User: The target is a DUF493 domain-containing protein from Desulfuromonas sp.

Target sequence: MTDSAVPEIEFPCDYTFKAFGPGNAGDAFRLAVKEAVNRSANCPDDAIRVRLSSGGKYSCVSALTHLTSKEQLYTIYRNLKSIDGLVYLL

Starting minibinder: SSPLADLFAAVMEDLFLDRVLSEREIDFLYRKFRRMVEPRHFRELRRIRRRWRRLLRRRLANQ

All structures and binding effects here come from computation, not from measurement.

The first step is D14R+R49Y in the binder. What happens?

Reply: The variant is a better predicted binder and becomes the incumbent. In binder helix 1, Arg14 still packs against target Phe20 and Cys60, but gives up Asp14's salt bridges to target Lys18 and Arg51 and puts a positive charge near Arg51. Binder position 49, in helix 3, has no stable target contact before or after. These contacts do not explain the gain.

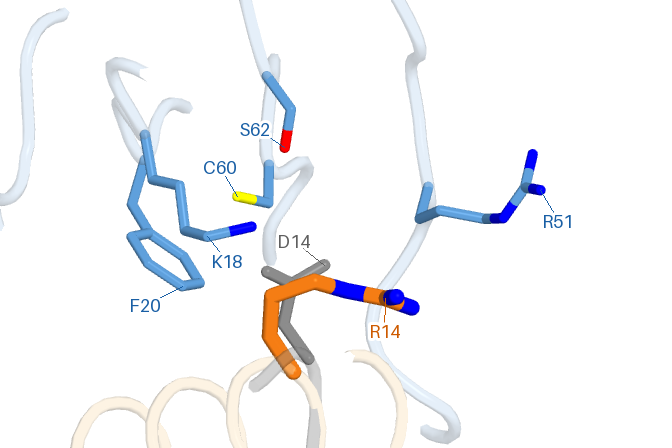
D14R is shown with the old side chain gray, the new one orange, and target residues including Lys18, Phe20 and Arg51 blue. Throughout, dashed lines are the polar contacts of just the one model drawn; only those that persist from model to model count as bonds in the text.

User: What about R14D+F42R?

Reply: The modelled interface improves, and this becomes the incumbent, keeping Tyr49. Restored Asp14 pairs with target Lys18 and Arg51, while binder Leu17 and Asp18 recover contacts lost in the previous step. An acid plausibly suits this positive strand surface, but F42R, in helix 3, may contribute despite making no lasting contact.

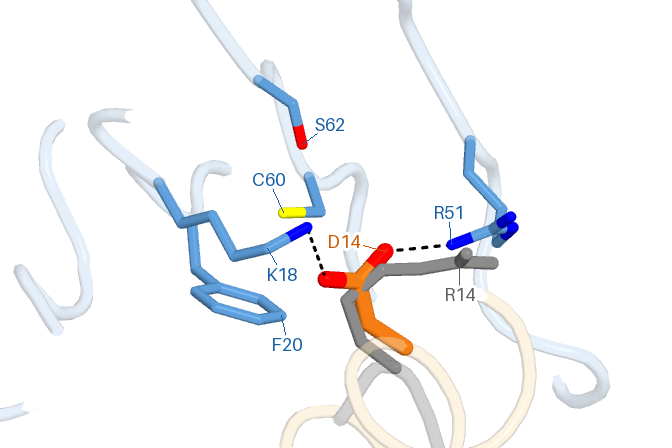
R14D is shown with target Lys18, Phe20, Arg51 and Cys60.

User: How does D6N+F33G fare?

Reply: Predicted affinity is lower. In helix 1, neutral Asn6 loses Asp6's salt bridge to Lys57 in a target loop. In helix 2, glycine removes the ring that rested on target Tyr88, and binder Leu29 leaves target Leu90. Either substitution could be responsible.

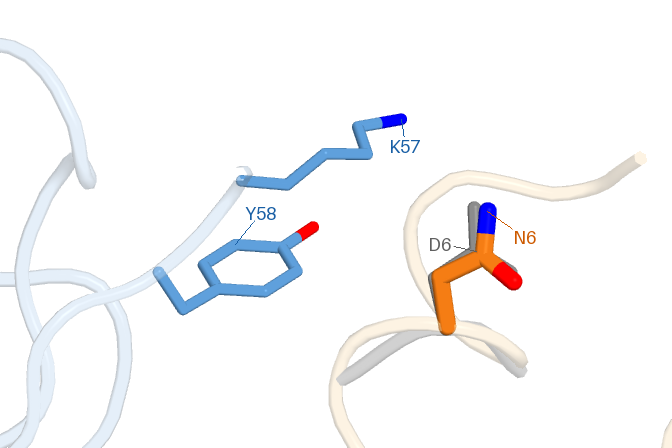
D6N is shown with target Lys57 and Tyr58.

User: And E13D+D14Q?

Reply: The modelled interface deteriorates sharply. Binder Glu13 hydrogen-bonds to the backbone of target Ser54, a loop residue that the shorter Asp13 only grazes. Gln14 hydrogen-bonds to target Arg51 but cannot form salt bridges. Lost reach and lost charge may both matter.

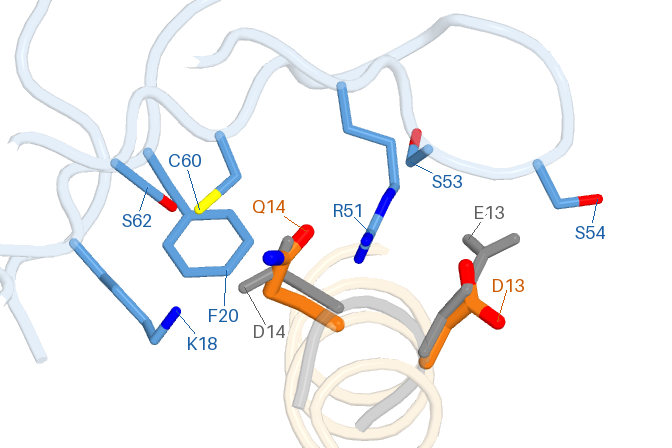
E13D+D14Q is shown with target Lys18, Arg51 and Ser54.

User: What does L7V+E25S do?

Reply: Predicted affinity is about the same, so the incumbent stays. Val7, in helix 1, keeps leucine's packing on target Tyr58, Val87 and Tyr88. It loses target Phe20, which binder Ala10 now touches, so a smaller hydrophobic residue seems acceptable. In helix 2, Ser25 gives up only a faint contact with target Met1.

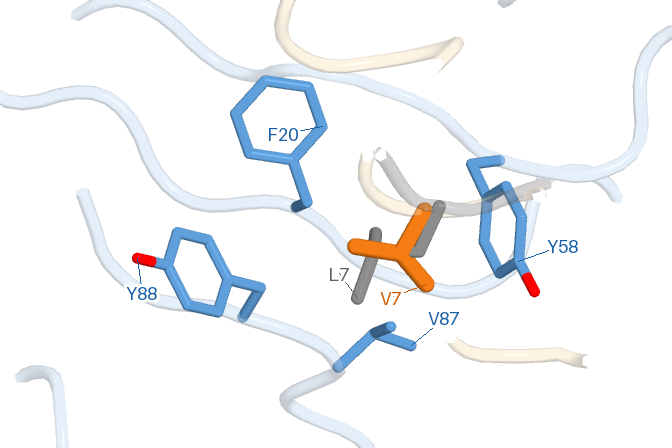
L7V is shown with target Phe20, Tyr58, Val87 and Tyr88.

User: Next is D14E+E25I.

Reply: The modelled interface is comparable, and the incumbent remains. Glu14 keeps the salt bridges to target Lys18 and Arg51, adds one to target Arg49 and hydrogen-bonds to target Ser62. Ile25 makes no persistent contact. Either acid appears to fit position 14, though the added contacts bring the pair no net gain.

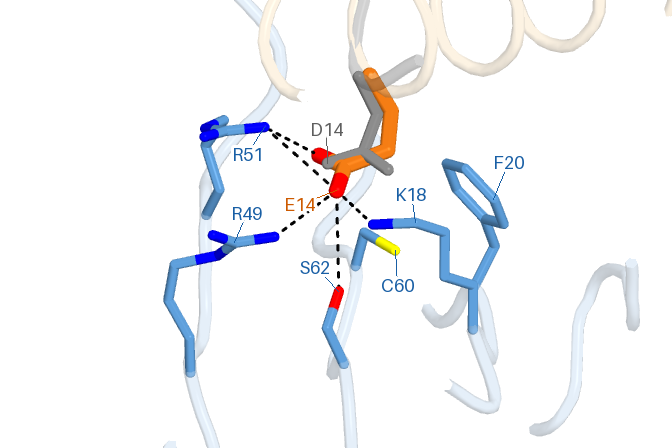
D14E is shown with target Lys18, Arg49, Arg51 and Ser62.

User: What follows from L15Q+F28I?

Reply: Predicted affinity hardly moves, and neither substitution is kept. In helix 1, Leu15 packs on target Lys18 and Leu90; Gln15 retains Leu90, while binder Asp14 picks up packing on Lys18. A polar side chain of similar reach seems tolerable here. Position 28, in helix 2, has no regular contact in either form.

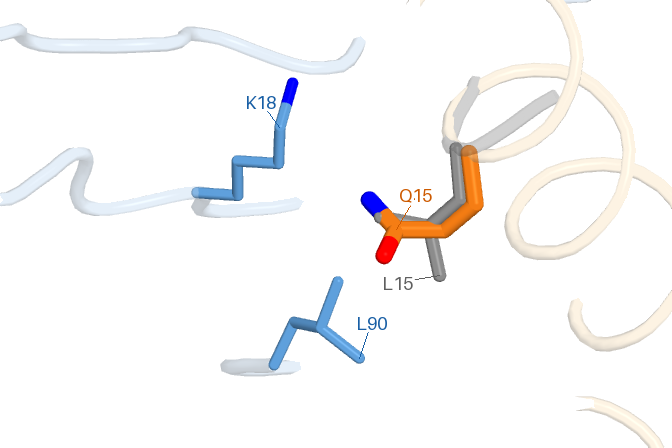
L15Q is shown with target Lys18 and Leu90.

User: How about D14T+L17Q?

Reply: This is a much poorer predicted binder. Thr14 still lies against target Phe20 and Cys60 but loses the salt bridges, and binder Asp18 loses its pairing with target Arg49. Gln17, in helix 1, keeps leucine's packing on target Arg51 and adds a hydrogen bond. Weaker charge pairing is a plausible cause, although the substitutions are not separated.

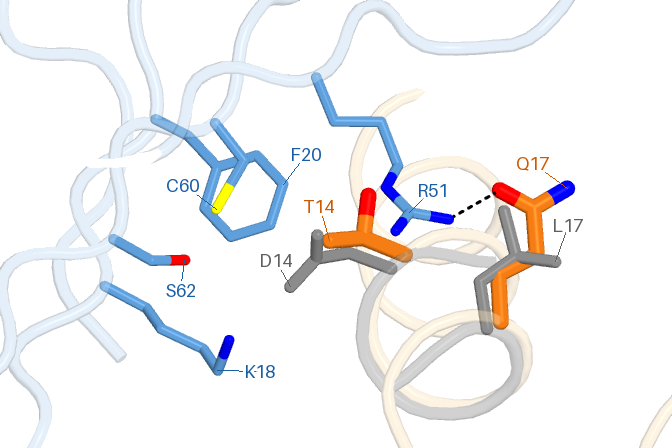
D14T+L17Q is shown with target Lys18, Phe20, Arg51 and Cys60.

User: And L7F+A10S?

Reply: Predicted affinity falls steeply. The variant has no reliable placement on the target, so its contacts are unknown. In the incumbent, Leu7 sits among target Phe20, Tyr58, Val87 and Tyr88, and Ala10 rests on Tyr58. Phenylalanine might crowd that patch, and serine might be too polar for it.

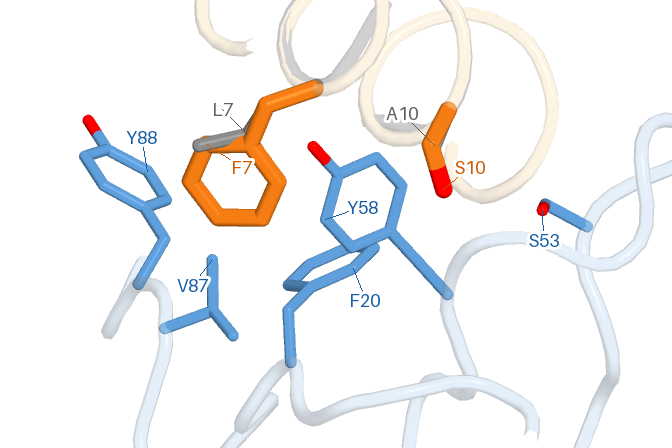
L7F+A10S is laid onto the incumbent's pose, with target Phe20, Tyr58, Val87 and Tyr88.

User: What happens with V20E+F28R?

Reply: The modelled interface is effectively unchanged, so the incumbent holds. Binder Val20, in a loop, has no stable target contact, and Glu20 merely brushes target Lys18. Arg28, like Phe28, forms nothing lasting. These charges probably lie too far out to matter.

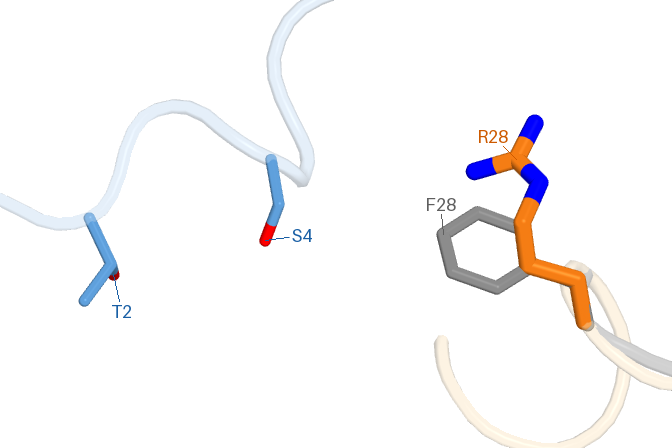
F28R is shown with target Thr2 and Ser4.

User: What is the result of L7S+D18Q?

Reply: The pair is expected to reduce affinity greatly, and the variant's position on the target is uncertain. Serine removes most of Leu7's hydrophobic bulk. Glutamine removes the charge with which binder Asp18, in helix 1, pairs with target Lys18, Arg49 and Arg51. Either loss could unsettle the helix's docking.

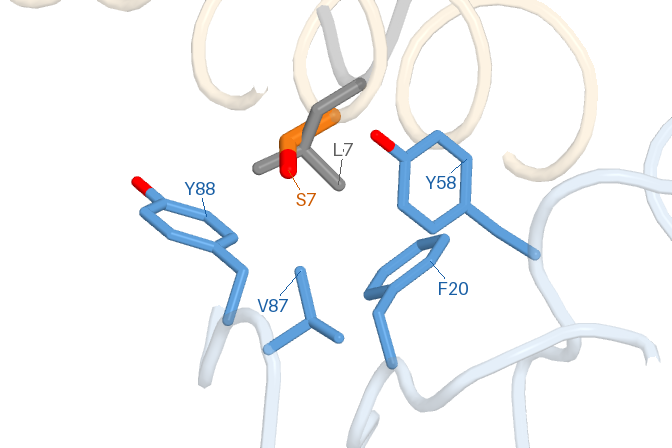
L7S is laid onto the incumbent's pose, with target Phe20, Tyr58, Val87 and Tyr88.

User: Consider E13L+K32L.

Reply: The modelled interface deteriorates markedly. Leucine's side chain cannot replace Glu13's hydrogen bond to the backbone of target Ser54, or the one from Lys32, in helix 2, to target Tyr88. Both leucines make only glancing contact, and binder Leu29 leaves target Leu90. One or both sites may need a polar tip.

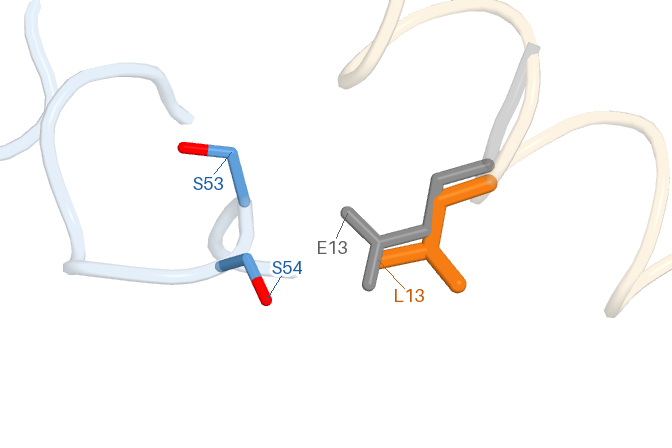
E13L is shown with target Ser53 and Ser54.

User: What about V20E+E25I?

Reply: Predicted affinity stays level, and the incumbent is retained. Binder Glu20 again skims target Lys18. Ile25 now packs on target Met1, which Glu25 scarcely reached, while binder Lys32 loses its hydrogen bond to target Tyr88. These shifts may be minor or may offset each other.

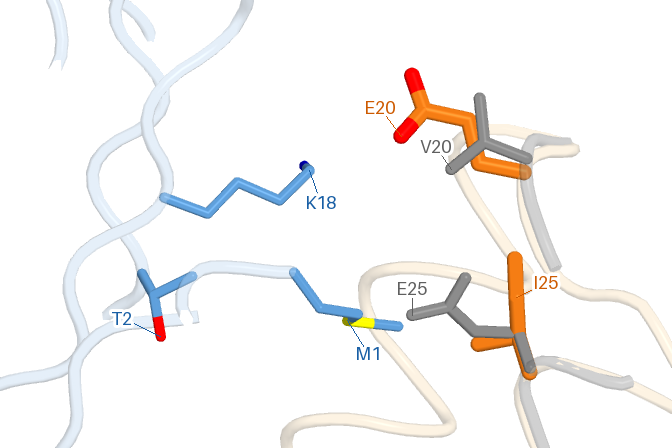
V20E+E25I is shown with target Met1, Thr2 and Lys18.

User: How does E13Y+D14Q compare?

Reply: It is a far poorer predicted binder. Tyr13 packs on target Ser53 and Ser54 but lacks Glu13's bond to the loop backbone. Gln14 hydrogen-bonds to target Arg51, including its backbone, without salt bridges. Neutral contacts apparently do not make up for the pair of acids, though each one's share is unknown.

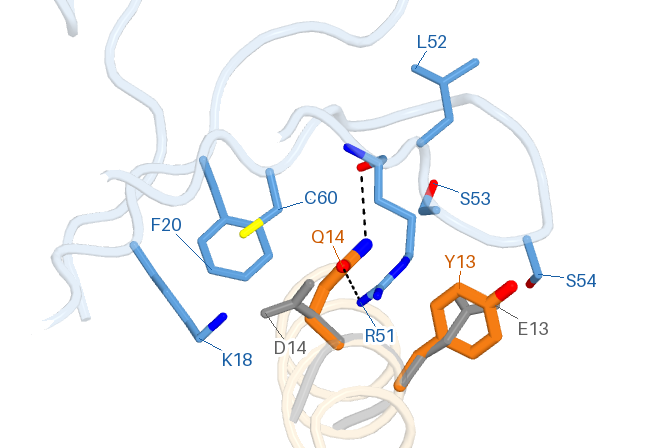
E13Y+D14Q is shown with target Lys18, Arg51, Ser53 and Ser54.

User: And L17I+F28Y?

Reply: Predicted affinity is similar, leaving the incumbent in place. Ile17 packs on target Arg51 as leucine does, suggesting that either shape serves. Tyr28, like Phe28, has no settled contact. Binder Asp14 loses its backbone hydrogen bond with Arg51 at no evident cost.

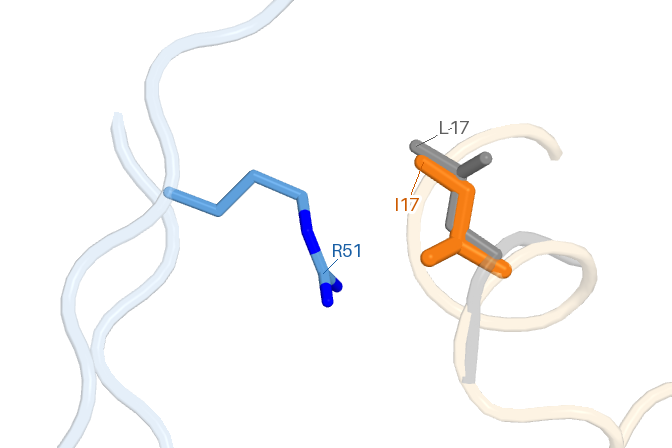
L17I is shown with target Arg51.

User: What does D14W+L29I do?

Reply: The modelled interface deteriorates badly. Trp14 spreads across target Phe20, Arg51, Cys60, Val61 and Ser62, but Asp14's salt bridges vanish, as does binder Asp18's to target Lys18. In helix 2, Ile29 nearly loses Leu29's contact with target Leu90, and Lys32's hydrogen bond to target Tyr88 goes. Broader packing does not seem to repay these combined losses.

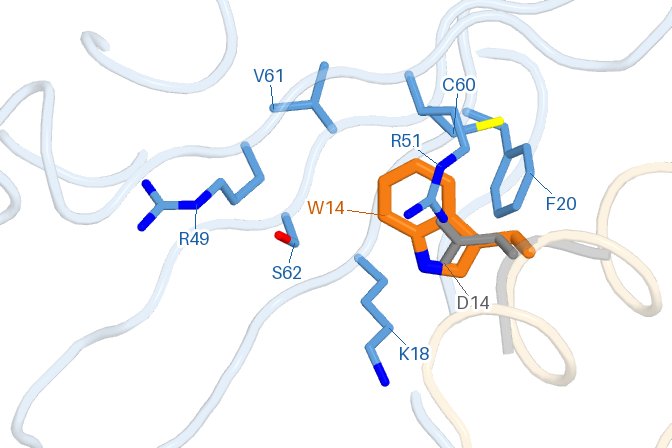
D14W is shown with target Lys18, Phe20, Arg51, Cys60, Val61 and Ser62.

User: Next is L7F+E13L.

Reply: Predicted affinity is much lower, with no dependable pose from which to read contacts. Phe7 may be too large for Leu7's site by target Phe20 and Tyr88, and Leu13 lacks the group that bonds to target Ser54. Each also appears in an earlier unfavorable pair, so neither can be singled out.

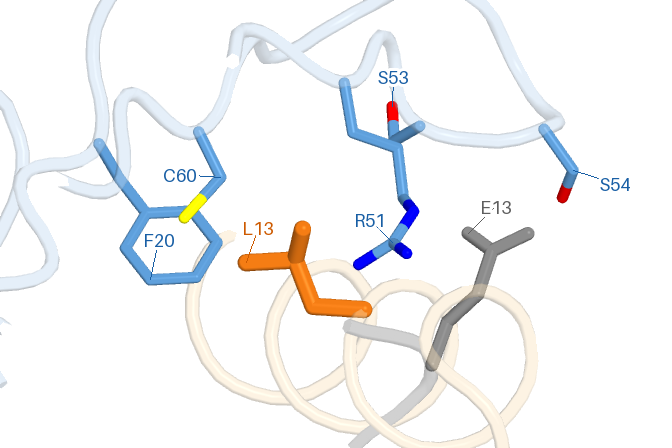
E13L is laid onto the incumbent's pose, with target Arg51, Ser53 and Ser54.

User: How does L15V+F33L fare?

Reply: These substitutions are expected to reduce affinity substantially. The shorter Val15 loses target Lys18 and hardly reaches target Leu90, while Leu33 loses Phe33's packing on target Tyr88. Binder Val11 and Lys32 also lose contacts with Leu90 and Tyr88, respectively. Smaller side chains seem to loosen the fit around this end of the target chain.

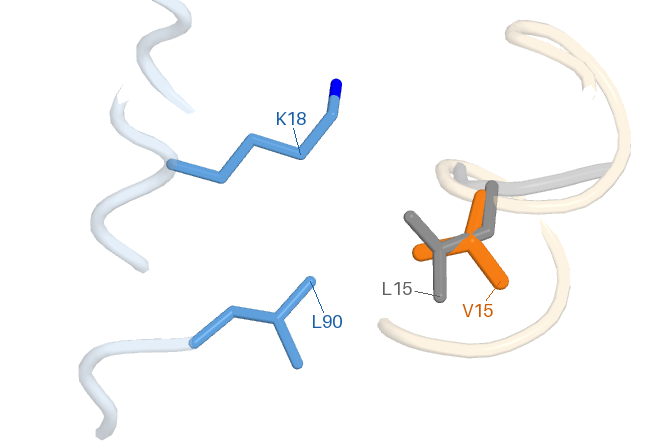
L15V is shown with target Lys18 and Leu90.

User: And V11F+F28Y?

Reply: The variant is a considerably poorer predicted binder. Phe11, in helix 1, touches target Phe20, Tyr88 and Leu90 just as Val11 does, and Tyr28 has no consistent contact, so the contact partners do not explain the drop. Since F28Y is tolerated alongside L17I, crowding by Phe11 is a reasonable but unproven inference.

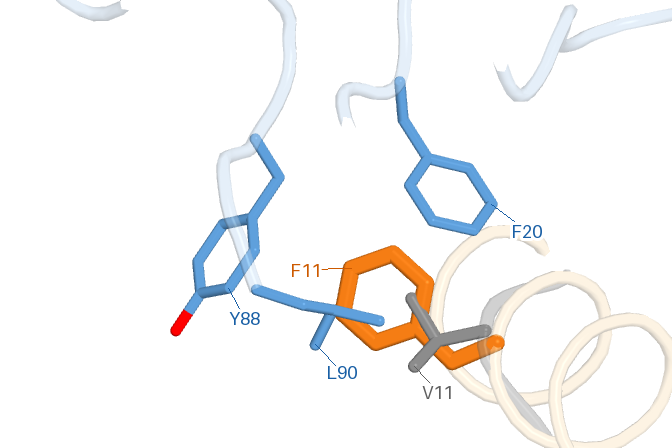
V11F is shown with target Phe20, Tyr88 and Leu90.

User: Which design is best overall?

Reply: The incumbent from the second step, a far better predicted binder than the start. It differs only by F42R+R49Y. Neither helix 3 position contacts the target steadily, so the gain may be indirect, perhaps through the binder's own fold.

Final sequence: SSPLADLFAAVMEDLFLDRVLSEREIDFLYRKFRRMVEPRHRRELRRIYRRWRRLLRRRLANQ

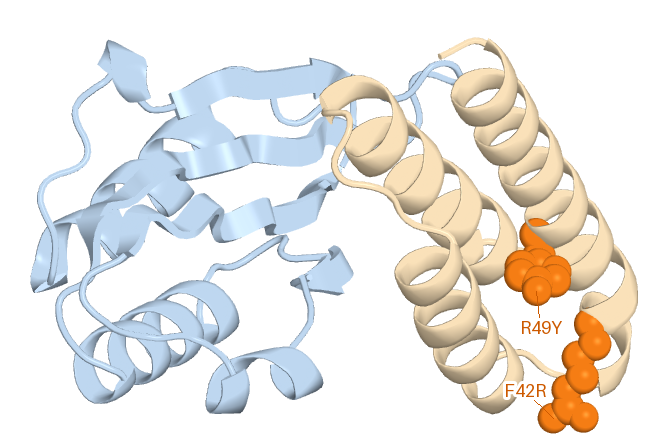
The final complex is shown with the target pale blue, the binder pale orange, and the side chains changed by F42R+R49Y as orange spheres.

User: What does this target want from a binder?

Reply: The predictions favor a helix that brings acids to the target's positive strand surface and modest hydrophobic side chains to the neighboring patch, though paired substitutions make each position's role an inference.

On the charged side, they favor Asp or Glu at binder position 14 and Asp at 18, facing target Lys18, Arg49 and Arg51, with Leu or Ile at 17. Arg14 does appear in an improved pair, so an acid is not an absolute requirement. Binder Glu13 reaches target Ser54, and binder Asp6 pairs with target Lys57.

On the hydrophobic side, they favor Leu or Val at binder position 7, Ala at 10 and Val at 11, against target Phe20, Tyr58, Val87, Tyr88 and Leu90. Leu or Gln at 15, together with Leu29, Lys32 and Phe33 of helix 2, completes the cover of target Tyr88 and Leu90. Binder positions 20, 25 and 28 look permissive.

The predictions disfavor pairs that put a neutral residue at 14 or 18, replace Glu13, introduce phenylalanine at 7 or 11 or serine at 7 or 10, or shrink Phe33.